The surface this nanobody covered on its target, the UPF0235 protein HQM04_01655 from Magnetococcales, was a stretch of β-strands and their adjoining loops. A small hydrophobic patch lay on the strands, bordered by arginines, glutamines and a lysine.

Target sequence: MAEPESVQDILPGRWQEGDWHIEVRVQPRASRVAVLGMQGTAIKIALTAPPVEGAANQALCHWLAEQLRVAKSRVQLLAGEQSREKRLRVQAVDAGAVKAFCQRWRLPGGGL

Starting nanobody (VHH): QVQLQESGGGLVQAGGSLRLSCATSTHISSIFAMAWFRQAPGKEREFVAVLYLNTDFTDYANSVKNRFTISRDNAKNTVYLQMNSLKPEDTAVYYCAAFGNGGDFYGPDEADNWGQGTQVTVSS

Co-folded model of the target and the binder:
């Protein structure tokens, strides 16, 4: 059985040309933003506002950028603008930054 | 099917404390989230507190923040609501609810199971 070739192989989401693509499932109406764990292949994230508003979507992207220590413009909502189920892209993010994020929130691959 | 049973309600003076218990018929490790809701007469059932059991994430309604604490005891299959600094507006029937991972645990509509409720009355 082959062992993983890189940190990217064991982390959630998909890597495409240096960009990290993730599915997010939103838990709305929380008092703060927090990662709740995995729901299937999606990262479940608590948000303070309904997931159907542009301000809530922008806040999610900005929060994730802060968590990964990347510029806000590198985090984009690709799909699910009016849905609890969203797909995001983080441009040119280092796999080490993603691993640190996963460690902080106890997601798969982070606790190695 | 998970059965939930609340206990620990009663009459207490304003400023007092109570601890509510919610016993489950199954291991609470098999439940994704447990929440407390309350319902005063003539009002809708409202969110009080939640514990997401995979990560121990907790959250509270603004009206009870810093006064109420949700916790668990896995060995006893029980979730608790410690209620301190009680006020007359905390008077209600308190319900525990169990949620699956996909449920919106801040609202009552997506709960998988409910307890029967326990009355809390806070006198002024």

Residues are numbered sequentially along each chain, without an antibody numbering scheme. All structures and outcomes here were computed rather than measured, and real binding may differ.

At the start, the binder's CDR2 covered target Leu36 and reached target Ser31 and Arg32. Its CDR3 lay against the target segment from Arg25 to Ala30 and also met target Met38, Gln39, Lys44 and Arg84. Each variant was made from, and compared with, the best design so far, called the baseline.

## Variant 1: Positions 102 and 104

The binder was altered by Gly102Leu and Asp104Glu, and its predicted grip loosened greatly. In CDR3, the Gly102 backbone had hydrogen-bonded to target Arg25, while Asp104 bonded to target Gln27 and rested against Pro28. The variant could not be placed reliably, perhaps because the larger side chains crowded a closely fitted loop.

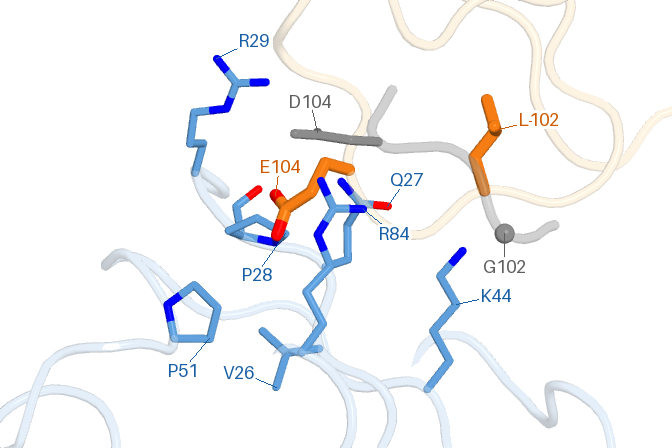
Gly102Leu and Asp104Glu overlaid on the baseline pose, with old side chains gray, new ones orange and target residues, including Gln27, Pro28 and Lys44, blue. Throughout, dashed lines are the polar contacts of just the one model drawn; the text counts only contacts that most of the models share.

## Variant 2: Positions 57 and 59

Against the baseline, Phe57Met with Asp59Glu conferred much weaker predicted binding. In CDR2, Phe57 had lain across target Arg32, Ala34 and Leu36, and Asp59 had hydrogen-bonded to target Ser31 and paired with Arg32. No dependable pose emerged. Hydrophobicity and charge were conserved, so shape or reach probably mattered.

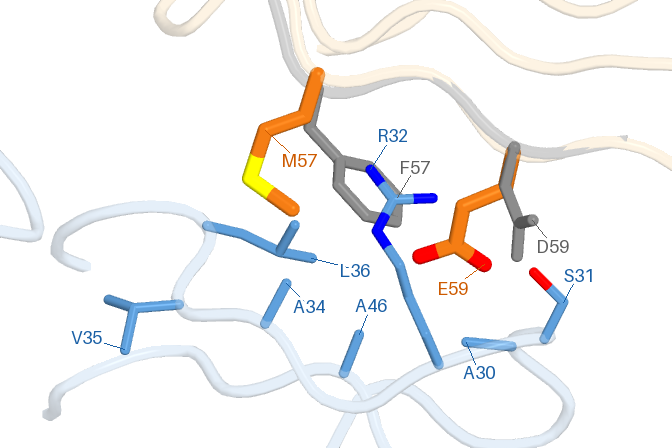
Phe57Met and Asp59Glu overlaid on the baseline pose, near target Ser31, Arg32 and Leu36.

## Variant 3: Positions 101 and 102

The binder carrying Asn101Asp and Gly102Asp was predicted to underperform the baseline. Asn101 had hydrogen-bonded to the target's Met38 backbone and Lys44 and leaned on Gln39. The new pose was uncertain, but aspartate lacks asparagine's side-chain donor, and replacing Gly102 may have strained the backbone that met target Arg25.

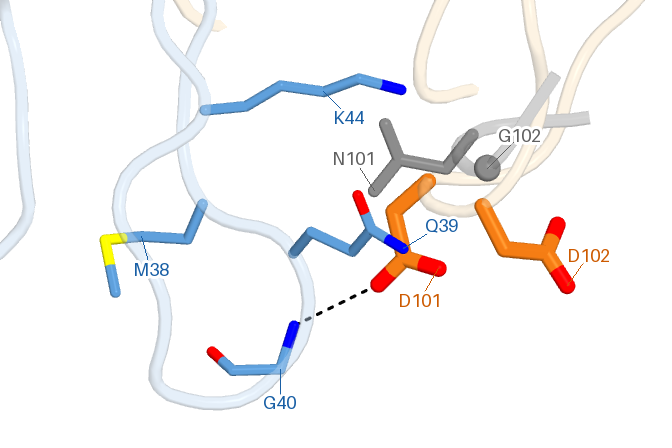
Asn101Asp and Gly102Asp beside target Met38, Gln39 and Lys44.

## Variant 4: Positions 104 and 106

Asp104Ala with Tyr106Phe was flagged for a large predicted loss of affinity. Alanine removed the carboxylate facing target Gln27, and phenylalanine took the hydroxyl off a ring lying along target Gln27, Arg29 and Ala30. The variant found no convincing pose, and either change could have been responsible.

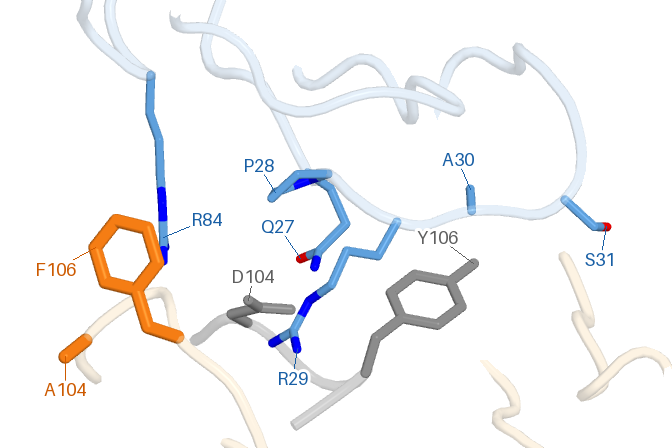
Asp104Ala and Tyr106Phe overlaid on the baseline pose, near target Gln27, Pro28 and Arg29.

## Variant 5: Positions 55 and 103

Given Thr55Ser and Gly103Asp, binding was expected to be sharply diminished. Thr55 had sat against target Leu36, while Gly103 only grazed target Gln27 and Lys44. Losing a methyl group at the hydrophobic patch or forcing aspartate into CDR3 might explain it, though the placement was too uncertain to tell.

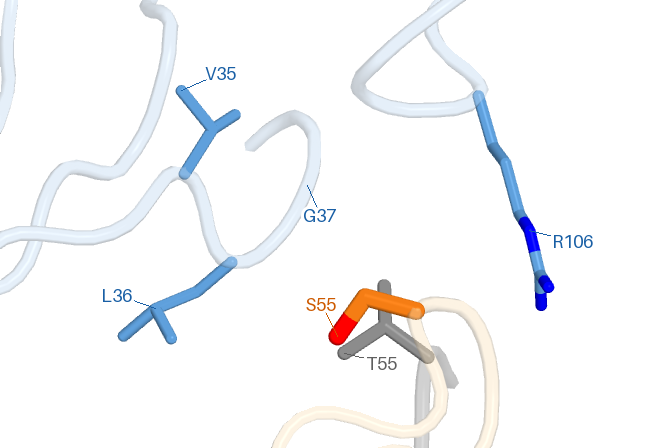
Thr55Ser beside target Val35, Leu36 and Gly37.

## Variant 6: Positions 52, 105 and 107

With Tyr52Leu, Phe105Gln and Gly107Thr, the modelled hold was far looser than the baseline's. Tyr52 and Phe105 had both contacted target Leu36, with Phe105 also against target Gln27, whereas Gly107 had no consistent partner. No reliable pose remained to distinguish the loss of aromatic packing from a stiffened loop.

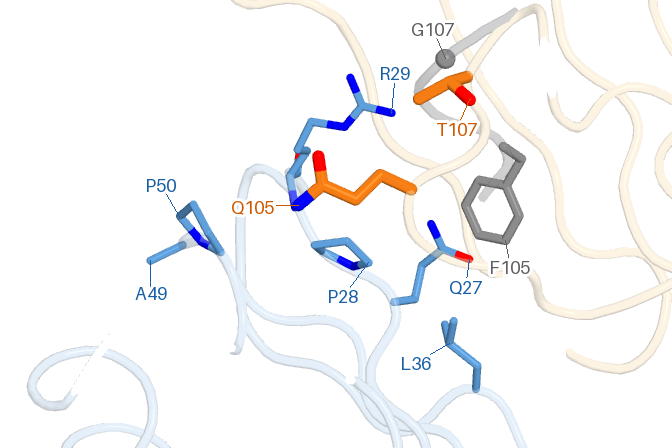
Phe105Gln and Gly107Thr overlaid on the baseline pose, near target Gln27, Arg29 and Leu36.

## Variant 7: Positions 52 and 55

The binder was altered by Tyr52Val and Thr55Val, and its predicted grip tightened greatly. Both CDR2 positions still contacted target Leu36, and Phe32 in CDR1 now settled against target Lys44. Compact, nonpolar side chains plausibly fitted around the leucine better, although neither valine was tested alone. Both were carried forward in the new baseline.

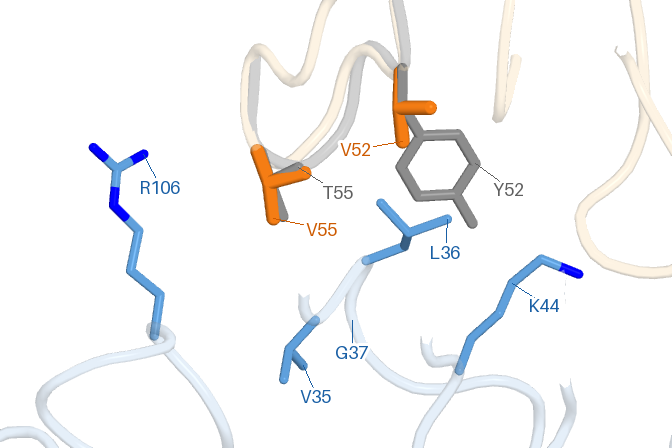
Tyr52Val and Thr55Val beside target Leu36, Gly37 and Lys44.

## Variant 8: Position 106

Against that baseline, Tyr106Asn conferred improved predicted binding. The tyrosine had stretched along target Gln27 through Ala30, whereas asparagine hydrogen-bonded to the backbone of target Pro28. Binder Gly103 gained a backbone hydrogen bond to target Lys44, and binder Phe105 left target Leu36. A small amide seemed to suit this loop's exposed backbone better than a ring, and Asn106 was kept.

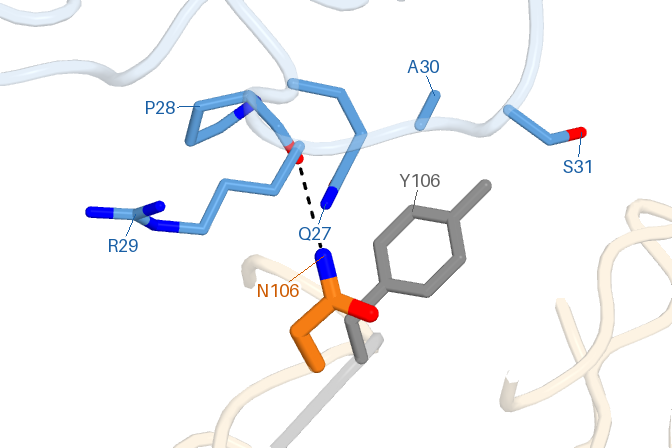
Tyr106Asn beside target Gln27, Pro28, Arg29 and Ala30.

## Variant 9: Positions 32 and 102

The binder carrying Phe32Ala and Gly102Asn was predicted to fall far short of the baseline. Alanine gave up the ring's contacts with target Leu36 and Lys44, and position 102 traded its bond to target Arg25 for contact with Gln39. Binder Asn101 lost target Met38 and Gln39, and binder Glu110 lost its salt bridge to target Arg84.

New salt bridges joined binder Asp56 and Asp104 to target Arg106 and Arg25, respectively, and binder Phe105 regained target Leu36. These apparently did not make up for the losses.

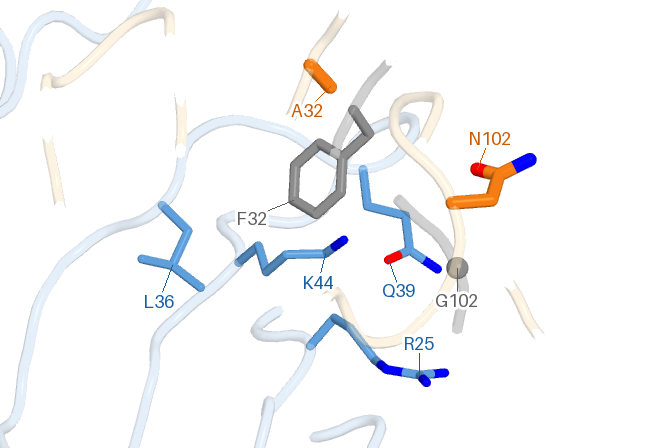
Phe32Ala and Gly102Asn beside target Arg25, Leu36, Gln39 and Lys44.

## Variant 10: Position 33

Ala33Ser registered as roughly neutral for predicted affinity. Neither side chain at this CDR1 position engaged the target consistently, so the hydroxyl presumably had little to offer. The baseline stayed as it was.

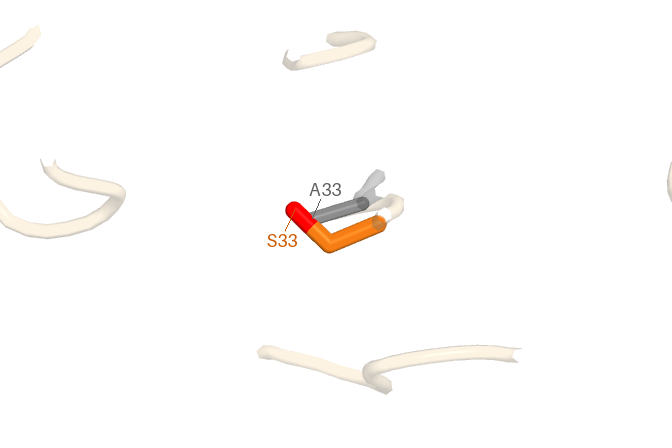
Ala33Ser, with no target residue close enough to draw.

## Variant 11: Positions 32, 57 and 105

Given Phe32Tyr, Phe57Leu and Phe105Thr, weaker binding was expected, and the binder took a different pose. Tyr32 exchanged target Leu36 and Lys44 for a hydrogen bond to the Gly37 backbone and contact with Arg106. Leu57 kept target Leu36 but lost Arg32 and Ala34, and Thr105 no longer held target Gln27. One or more of the phenylalanines may have helped set the original orientation.

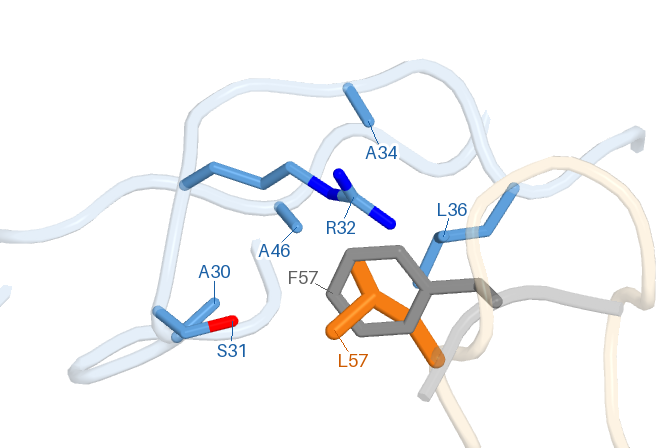
Phe57Leu beside target Arg32, Ala34 and Leu36.

## Variant 12: Positions 32, 54 and 101

With Phe32Leu, Asn54Tyr and Asn101Ile, the computed hold was far looser, with no trustworthy pose. The mutations removed the ring against target Leu36 and Lys44, added bulk where Asn54 had only brushed target Leu36 and Gly37, and removed the amide facing target Met38. Any of these could have contributed.

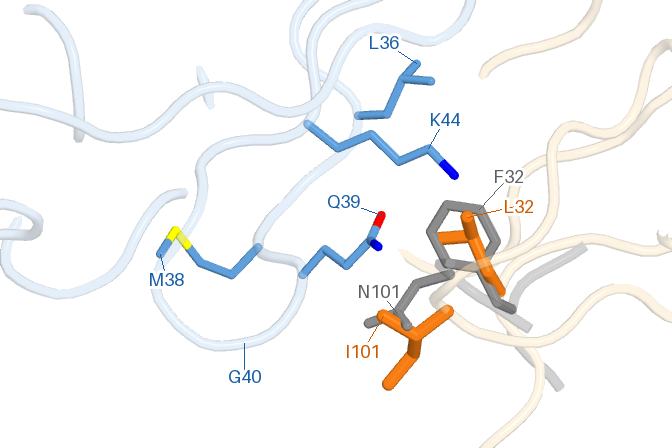
Phe32Leu and Asn101Ile beside target Leu36, Met38, Gln39 and Lys44.

## Variant 13: Positions 53, 103 and 105

The binder was altered by Leu53Ile, Gly103Ser and Phe105Tyr, which tightened its predicted grip. Position 53 still had no regular partner, Ser103 kept the backbone bond to target Lys44, and Tyr105 preserved both the backbone bond and the packing with target Gln27. Binder Asp104 lost a salt bridge to target Arg84. The contacts did not explain the gain, but all three mutations entered the baseline.

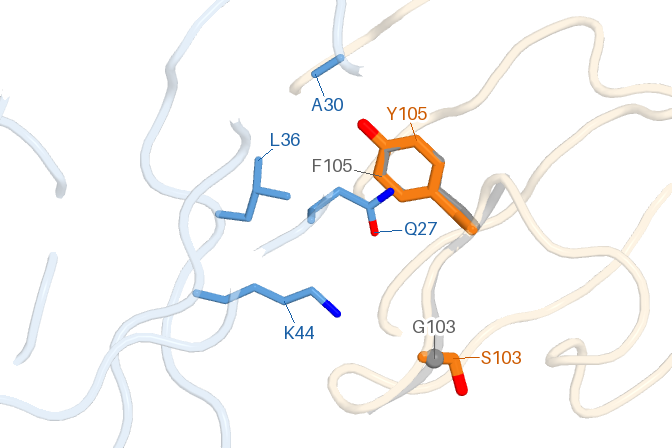
Gly103Ser and Phe105Tyr beside target Gln27, Leu36 and Lys44.

## Variant 14: Position 100

Against the updated baseline, Gly100Arg conferred no appreciable change in predicted binding. The CDR3 glycine had skimmed target Lys44, whereas the arginine made a backbone hydrogen bond to target Arg106 in a different pose. That arrangement offered no evident advantage and was not kept.

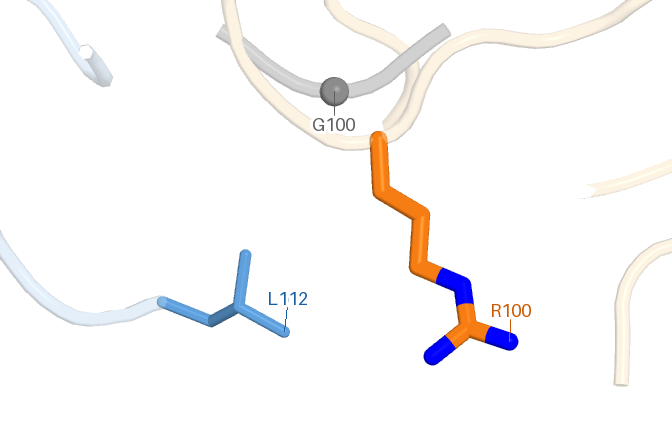
Gly100Arg near target Leu112, with the old binder overlaid on the new pose.

## Variant 15: Positions 32 and 107

The binder carrying Phe32Asn and Gly107Asp was predicted to bind less well than the baseline. Asn32 scarcely reached target Lys44, where the ring had rested, and binder Val52 lost target Leu36. The previously unengaged position 107 now grazed target Arg29 without forming a salt bridge. Lost packing seemed the likeliest cost.

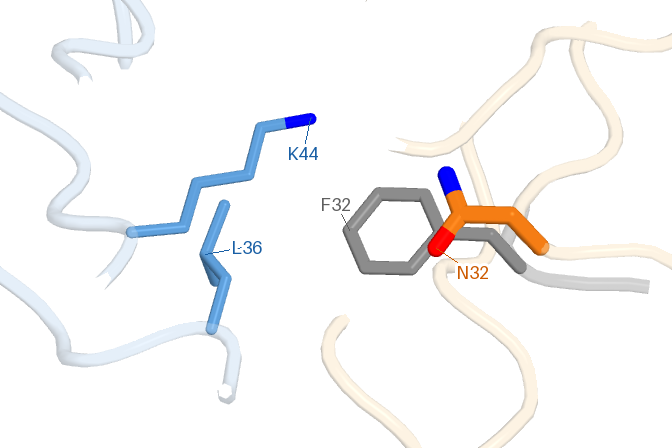
Phe32Asn beside target Leu36 and Lys44.

## Variant 16: Positions 33 and 100

Ala33Ser with Gly100Arg was flagged for a predicted loss of affinity. Position 33 remained out of steady contact, and Arg100 found no lasting partner where glycine had brushed target Lys44. Each mutation had been about neutral alone, Ala33Ser on an earlier baseline, and the contacts left their joint cost unexplained.

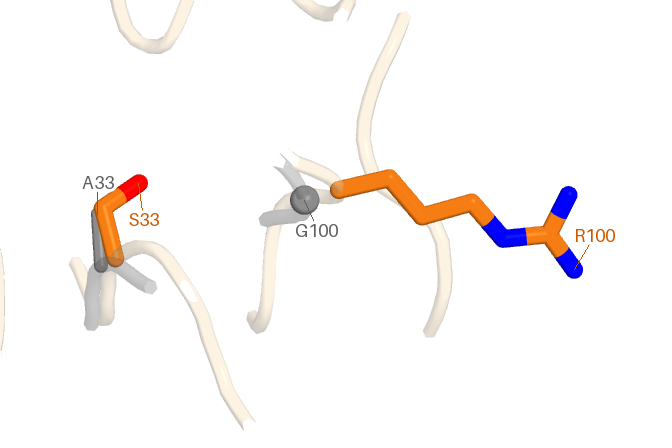
Ala33Ser and Gly100Arg, with no target residue close enough to draw.

## Variant 17: Position 28

Given Ile28Leu, binding was expected to be essentially unaltered. This exchanged similar hydrophobic residues at a CDR1 position with no persistent target contact before or after. The baseline retained isoleucine.

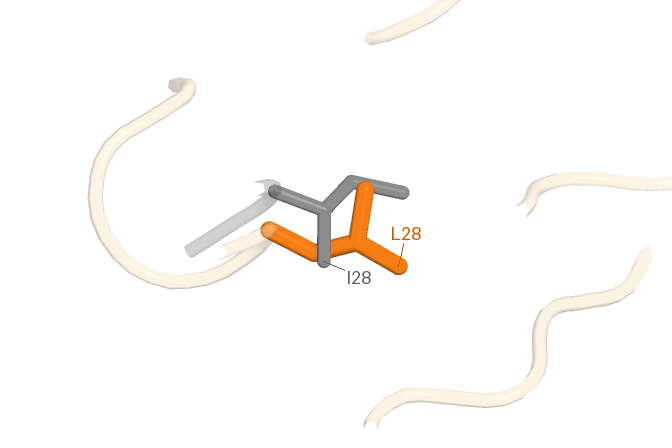
Ile28Leu, with no target residue close enough to draw.

## Variant 18: Positions 101, 103 and 104

With Asn101Ser, Ser103Glu and Asp104Val, the modelled hold was far looser than the baseline's. Asn101 had engaged target Met38, Gln39 and Lys44, and the Ser103 backbone had bonded to that lysine. Asp104 had met target Gln27 and Pro28 and formed a salt bridge with Arg29. The variant had no well-defined pose, probably because this polar network was disrupted.

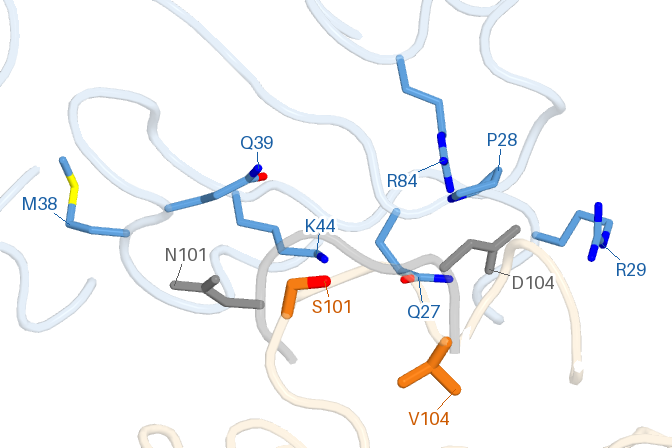
Asn101Ser and Asp104Val overlaid on the baseline pose, near target Gln27, Arg29, Met38 and Lys44.

## The resulting design

The best design was variant 13, predicted to bind far better than the start and modelled with a confident interface. It carried Tyr52Val, Leu53Ile, Thr55Val, Gly103Ser, Phe105Tyr and Tyr106Asn.

Final sequence: QVQLQESGGGLVQAGGSLRLSCATSTHISSIFAMAWFRQAPGKEREFVAVLVINVDFTDYANSVKNRFTISRDNAKNTVYLQMNSLKPEDTAVYYCAAFGNGSDYNGPDEADNWGQGTQVTVSS

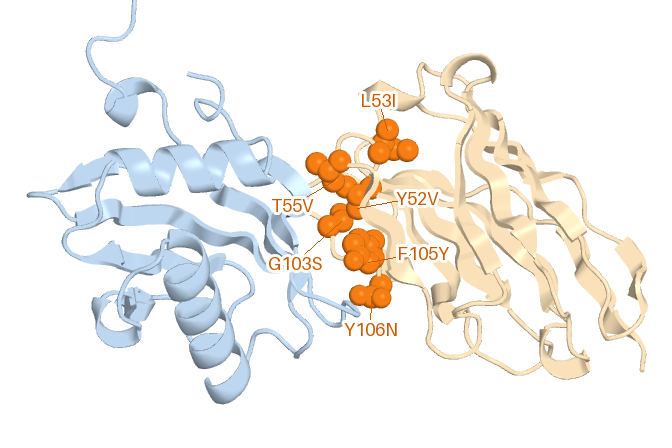
The final complex, with the target pale blue, the binder pale orange and side chains that differ from the start as orange spheres.

## What the predictions favored

Around target Leu36, the predictions favored compact hydrophobic residues, the valine pair at binder positions 52 and 55. Alongside them, binder Phe57 spanned target Arg32, Ala34 and Leu36, and binder Phe32 rested on target Lys44. The binder's Thr58 backbone and Asp59 supplied hydrogen bonds to target Arg32 and Ser31, respectively.

In CDR3 they favored mostly short, polar side chains and a backbone able to approach closely. Asn101 and Asn106 bonded to the target backbone at Met38 and Pro28, while the backbones of Gly102, Ser103 and the aromatic Tyr105 met target Arg25, Lys44 and Gln27. Binder Asp104 and Glu110 provided acidic partners for target Arg29 and Arg84.

The predictions argued against replacing binder Phe32, Phe57, Asp59, Asn101, Gly102 or Asp104, or removing the ring at 105, although those changes always came with other mutations. They also gave no support to adding negative charge simply because the target surface was basic: every variant with a new acid at binder position 101, 102, 103 or 107 was predicted to bind more weakly.